The target is a phosphopantetheine attachment site from Actinomycetes, possibly one domain of a larger protein.

Target sequence: MNTDAVVRRLIAEAVGQDESVLAALPGDTRLFGPEIGLSSLAGARLLDSVRERFGVDVAAEDLNLDALESIATLSGFVQRHRR

Starting minibinder: MLEKIQKLLEEVEATDGSNLGELVDALERTINEFAKIAPSENEKRVIRTSLEAVKRLFEKGDKKRAIRLAAFILRAMIELYHEVQRARRAAGLN

Computed backbone of the complex, before any changes:
Amino acid sequence: MNTDAVVRRLIAEAVGQDESVLAALPGDTRLFGPEIGLSSLAGARLLDSVRERFGVDVAAEDLNLDALESIATLSGFVQRHRR
Amino acid sequence: MLEKIQKLLEEVEATDGSNLGELVDALERTINEFAKIAPSENEKRVIRTSLEAVKRLFEKGDKKRAIRLAAFILRAMIELYHEVQRARRAAGLN
């Protein structure tokens, strides 16, 4: 399973949505936007699940919240910072 | 505890950055107090790591990102506080 598919799964889990809903969304879909509706707490949990799954700590990378702009933004950061 | 977090969030959201040093100090104190009642080690770690990121952004002079991240932390803490209180109520602890 590729990074984007795993990231979409983690987002779905954080917001309590079906994985298929996230799989169908365009990559530029905003995480805090109405389609996904990520809350601040869900966002914090998502960052932690990304760290556990990929070994990437998005908050500690001094990348701030820009990595949480969209599905594609988060996937790209994970891909660049894995390991 | 909730009132303190909410008041600080209001101040962070209203700031033009001139008092940001004071707000970052207040955030650190509030996080330290909150950590005593937070139930999850993972959530404590993310909040503490985010605090360090806020401090680094402040030291670099990146006030906008520091303010945005500080507000994010405080909103997450408010949500978690409510989650903890709901769990305590369900367990009969109130």

All structures and binding effects described here are computed predictions, not measurements.

## Variant 1: F72K

F72K puts a lysine on binder helix 4, replacing a ring nestled among target F32, S40, G43, A44 and L65. The variant is predicted to fall far short of the starting sequence, which remains the working design. No reliable bound structure emerges, probably because a flexible, charged side chain suits this largely nonpolar pocket poorly.

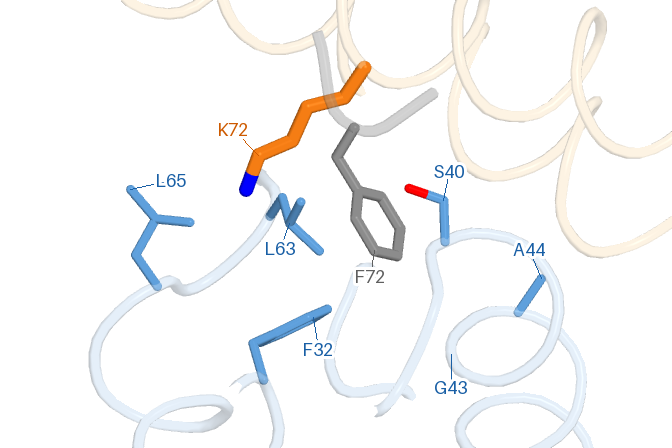
F72K, with the old side chain gray, the new one orange, and target F32, S40, G43, A44, L63 and L65 blue. These views use one predicted model apiece and draw its polar contacts as dashes; a bond that most other predictions lack is treated as absent in the text.

## Variant 2: F72Y

F72Y keeps the ring that meets target F32 and L65 and adds a hydroxyl. The bottom line is much poorer predicted binding. The binder's placement becomes uncertain, suggesting that the pocket lacks room or a hydrogen-bond partner for the hydroxyl.

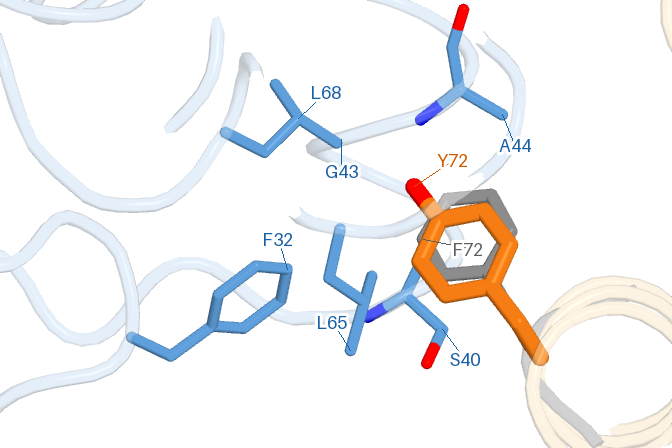
F72Y beside target F32, S40, G43, A44, L65 and L68.

## Variant 3: N42V, R65A, E79R

N42V changes a contact with target D48, and R65A removes a side chain that touches target N64 and pairs with D66. E79R replaces a glutamate hydrogen-bonded to target S39 and the backbone of S40 and L41. Predicted binding is far worse than the working design's, with no dependable pose. Exposed backbone amides at a helix's start generally favor an acid, making E79R a suspect, though it isn't isolated.

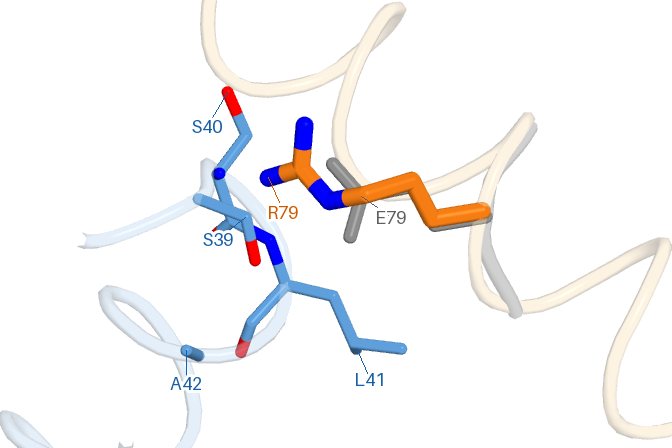
E79R laid onto the earlier pose, near target S39, S40 and L41.

## Variant 4: E43D

E43D shortens an acid on binder helix 3 that forms a salt bridge with target R45. The edit produces a gain in predicted binding and joins the working design. Aspartate makes the same bridge, so the contacts don't explain the gain, though a shorter side chain may be easier to hold still.

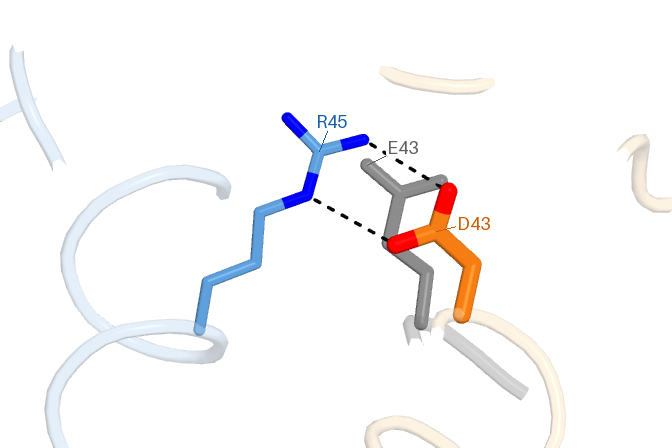
E43D and target R45, with the old binder laid onto the new pose.

## Variant 5: V46A, T49L, I73T

V46A trims a helix 3 side chain resting against target A44 and D48, while T49L and I73T change residues with no lasting target contact. The variant is predicted to outperform the working design, and all three edits carry forward.

Binder A46 keeps the valine's partners, L49 reaches target D48, R51 and V58, and binder T73 stays unengaged. Binder R45, R56 and K60 also gain packing against target D48, A60 and D62, respectively. Trimming one side chain while extending another may seat helix 3 more snugly.

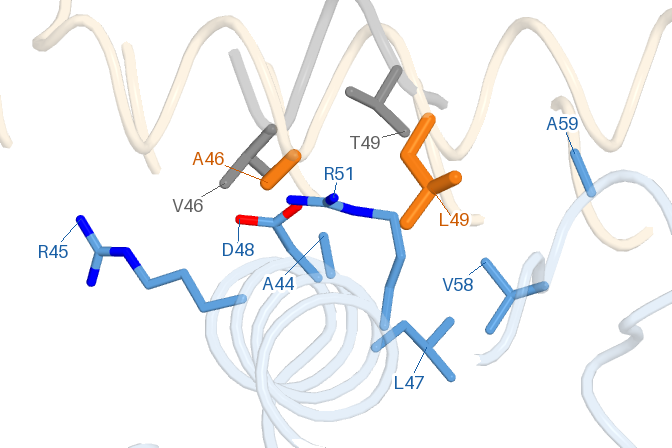
V46A and T49L facing target A44, D48, R51 and V58.

## Variant 6: R65K, R68A, A76L

R65K and R68A alter arginines that pair with target D66 and touch target N64 and L65, respectively. A76L enlarges an alanine lying against target S40 and L41. The upshot is much weaker predicted binding, without a trustworthy pose. Crowding by the leucine, disrupted charge pairing or both could be responsible.

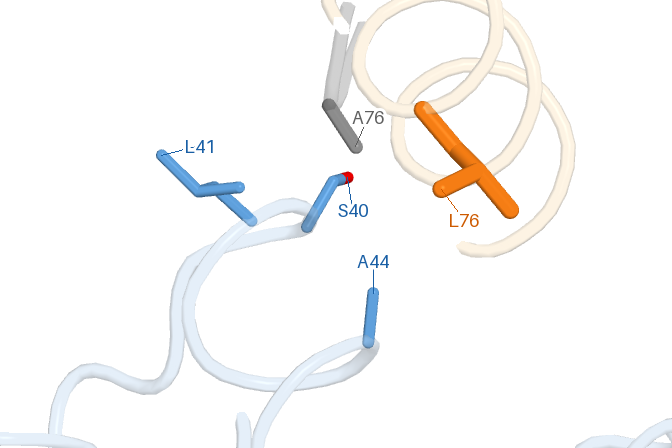
A76L beside target S40, L41 and A44.

## Variant 7: E83Y

E83Y swaps a helix 4 glutamate, salt-bridged to target R45, for a neutral ring. Modelled binding is worse than that of the working design. The tyrosine only grazes that arginine, which likely cannot make up for the lost charge pair.

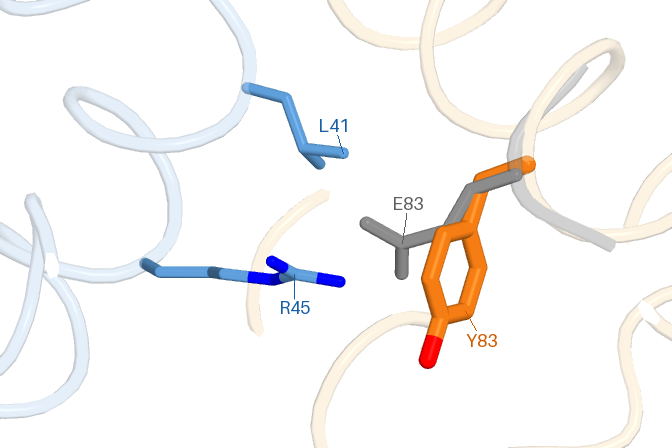
E83Y near target L41 and R45.

## Variant 8: R68L, L80V

R68L replaces an arginine contacting target L65 and D66, and L80V shortens a leucine leaning on target L41. Together they produce a large loss in predicted binding.

Binder L68 loses the salt bridge and only brushes target L65. Binder V80 still meets target L41, but binder A46 loses target D48. Looser helix 4 packing may shift the interface, though neither edit can be singled out.

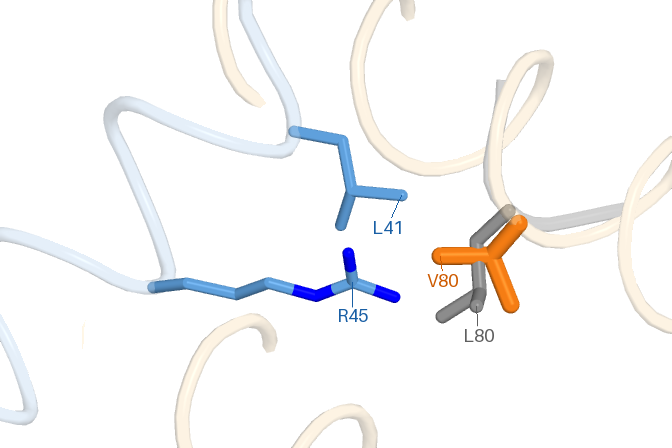
L80V near target L41 and R45.

## Variant 9: A46V

A46V restores valine where the binder's alanine touches target A44 and D48. The variant is predicted to underperform the working design. Valine keeps those contacts, but binder R45 and L49 lose packing against target D48, and L49 also leaves target R51. Alanine probably helps by letting its neighbors approach the target.

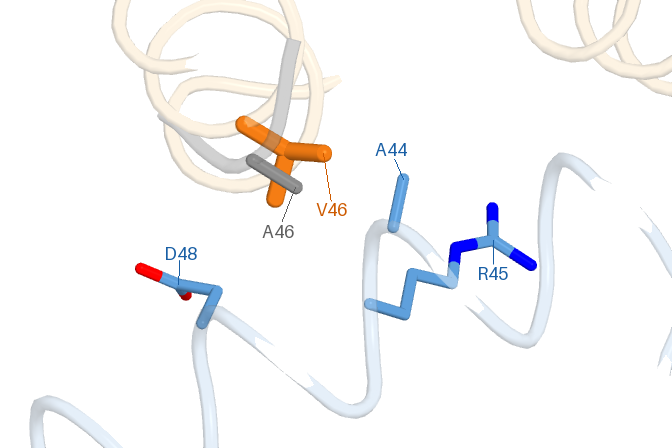
A46V facing target A44, R45 and D48.

## Variant 10: R56V, R68Y, F72Y

R56V shortens a helix 3 residue touching target A59 and A60. R68Y replaces a partner of target L65 and D66, and F72Y alters the pocket-filling ring. The net result is far poorer computed binding, with no clear docking arrangement. F72Y was very costly alone and may suffice to explain this.

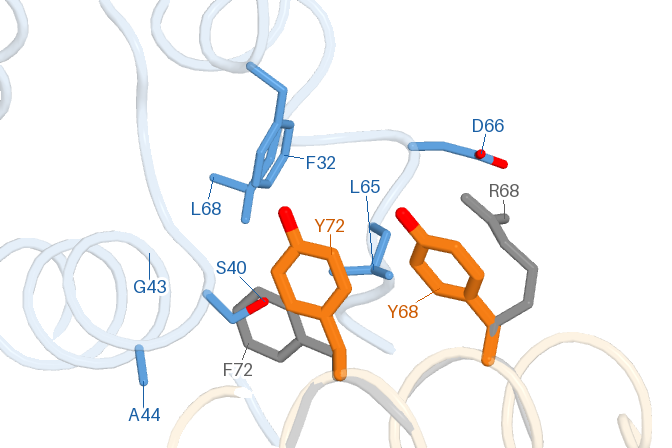
F72Y and R68Y laid onto the earlier pose, near target F32, L65 and D66.

## Variant 11: A76I

A76I puts a branched side chain where alanine meets target S40 and L41. Binding is expected to be far worse than the working design's. Isoleucine additionally reaches target A44, but binder A46 loses target A44 and D48, and binder R45 loses its packing against that aspartate. The extra bulk seems to prop helix 3 away, so one residue's new contact comes at its neighbors' expense.

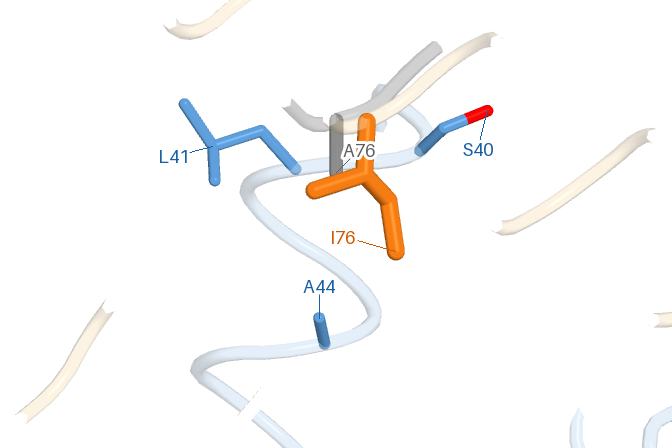
A76I against target S40, L41 and A44.

## Variant 12: A38V, S50L

A38V changes a binder loop residue with no persistent target contact, and S50L replaces a helix 3 serine that skims target A44. The pair produces a gain in modelled binding, and both enter the working design.

Binder L50 now rests on target A44, while binder V38 remains unengaged. Binder R45 and F72 give up packing against target D48 and A44, respectively. Leucine's nonpolar contact is a plausible explanation, but neither edit is tested alone.

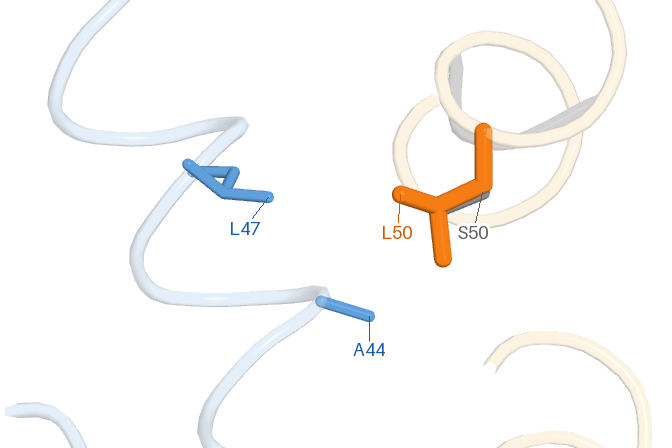
S50L beside target A44 and L47.

## Variant 13: R68E

R68E reverses the charge of a residue that lies against target L65 and pairs with D66. The variant is predicted to perform about like the working design, which keeps its arginine.

The glutamate makes only glancing contact with target L65, while binder L57 picks up target N64. The salt bridge therefore looks dispensable, or the new packing offsets its loss.

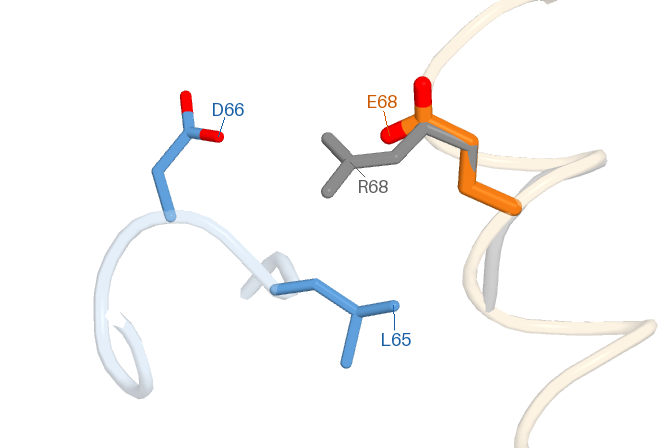
R68E near target L65 and D66.

## Variant 14: R56H, F72Q, A76L

R56H changes a contact with target A60, F72Q replaces the ring beside target F32 and L65, and A76L enlarges the alanine on target S40. The prediction comes down to much poorer binding, with the complex unresolved. A polar amide in the pocket and added bulk nearby could both contribute.

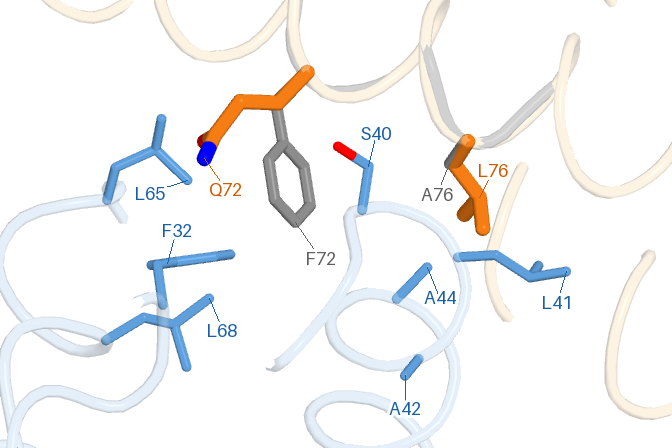
F72Q and A76L laid onto the earlier pose, near target F32, S40, L41 and L65.

## Variant 15: A46K, L49M, E83L

A46K lengthens the residue facing target A44 and D48. L49M replaces the leucine spanning target D48, R51 and V58, and E83L removes an acid paired with target R45. Computed binding is far below the working design's.

Binder K46 touches target R45 and forms a salt bridge with target D48, but binder M49 retains only that aspartate, and L83 scarcely reaches target L41. Target A44 trades binder L50 for F72. The new bridge apparently cannot offset the lost packing and charge pair.

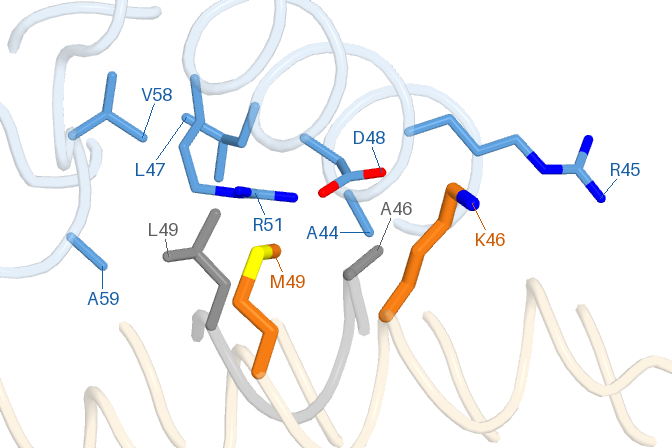
L49M and A46K facing target A44, R45, D48, R51 and V58.

## Variant 16: F72T, A76H

F72T removes the ring lodged among target F32, S40, G43 and L65, while A76H adds one where alanine touches target S40. In the working design, they produce a steep loss in predicted binding. No convincing pose remains, perhaps because threonine underfills the pocket while histidine crowds its edge.

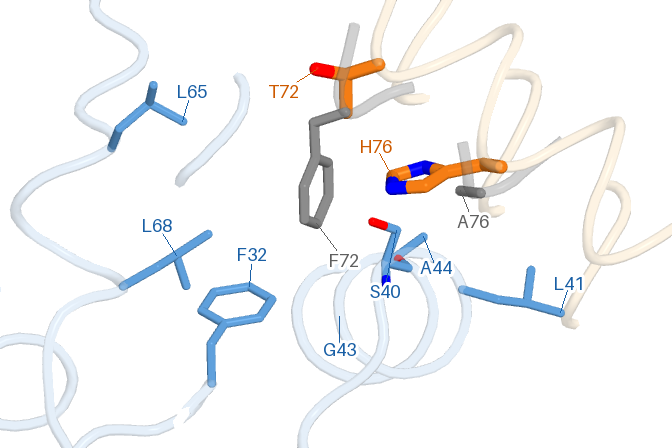
A76H and F72T near target F32, S40, L41 and L65.

## Variant 17: F72Y, A76L

F72Y adds a hydroxyl to the ring beside target F32 and L65, and A76L expands the alanine against target S40. The variant is expected to trail the working design by a wide margin. Its binding mode is uncertain, consistent with both positions having little spare room.

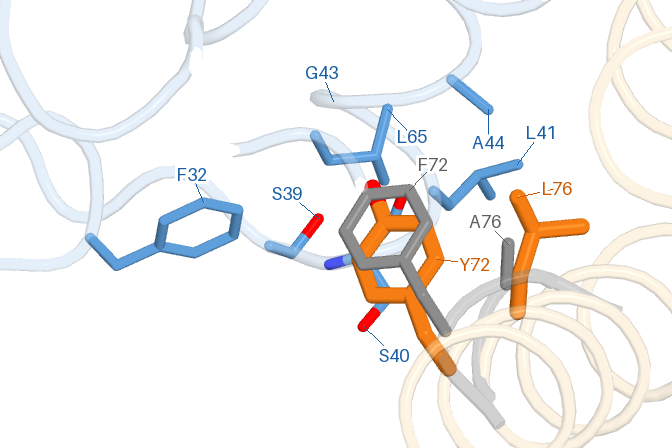
F72Y and A76L beside target F32, S40, L41 and L65.

## Variant 18: E52R

E52R reverses a charge on binder helix 3, where glutamate lightly touches target A59. On balance, predicted binding is essentially unaffected, and the edit is not kept.

The arginine lies against target A59 and pairs with target D57, while binder R56 pairs with target D62. Such bridges may only just repay the cost of shedding water and ordering long side chains.

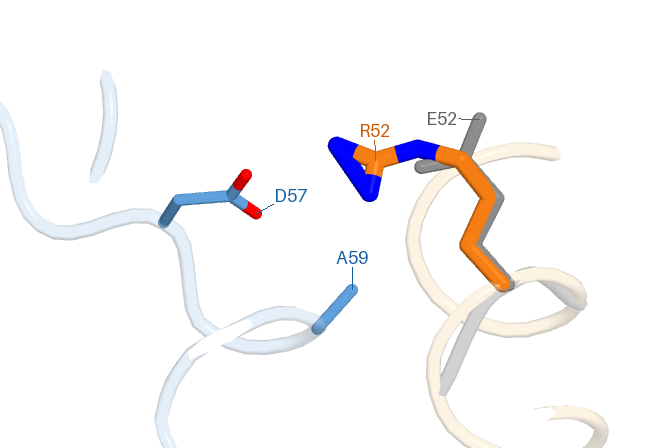
E52R near target D57 and A59.

## Variant 19: L50F

L50F puts an aromatic ring where leucine rests on target A44. Predicted binding is much worse than that of the working design. The ring reaches target A44 and L47, but binder A46 loses target A44 and binder L49 loses target R51. Phenylalanine is probably too bulky for helix 3 to sit flush.

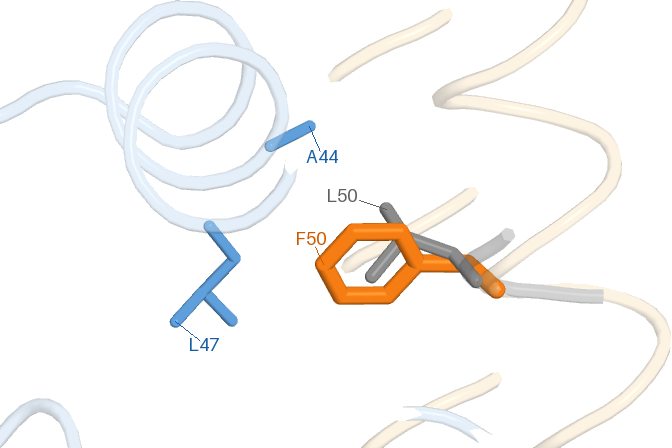
L50F against target A44 and L47.

## The final design

The best design overall is variant 12, which carries A38V, E43D, V46A, T49L, S50L and I73T. It is predicted to bind far better than the start, with a confidently modelled interface.

Final sequence: MLEKIQKLLEEVEATDGSNLGELVDALERTINEFAKIVPSENDKRAIRLLLEAVKRLFEKGDKKRAIRLAAFTLRAMIELYHEVQRARRAAGLN

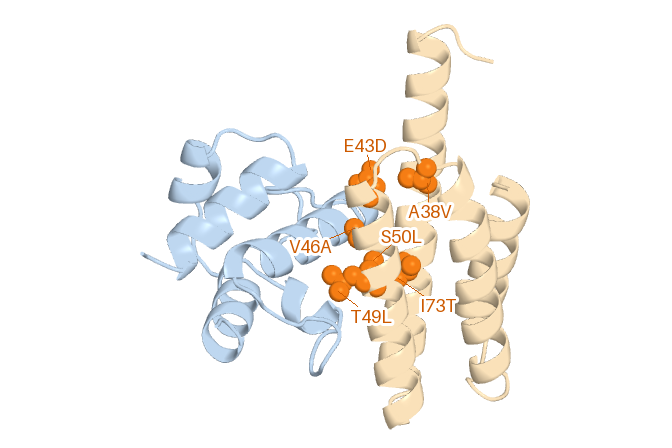
The final complex, with the target pale blue, the binder pale orange and side chains that differ from the start as orange spheres.

## What this target wants

On binder helix 4, the predictions favor phenylalanine at 72, in the pocket by target F32 and L65, and a small alanine at 76 against target S40. Even tyrosine at 72 fares badly. Binder E79, hydrogen-bonded around target S39 to L41, and binder L80, against target L41, also look worth keeping, though both change only alongside other edits.

On helix 3, they favor alanine at 46 with leucines at 49 and 50, covering target A44, D48, R51 and V58. Target R45 is best met by acids, with aspartate at binder position 43 and glutamate at 83. Charge appears to matter less at binder positions 52 and 68.

Above all, the predictions argue against polar groups at binder position 72, added bulk at 46 or 76, and phenylalanine at 50. A larger side chain can gain a contact for itself while costing its neighbors theirs.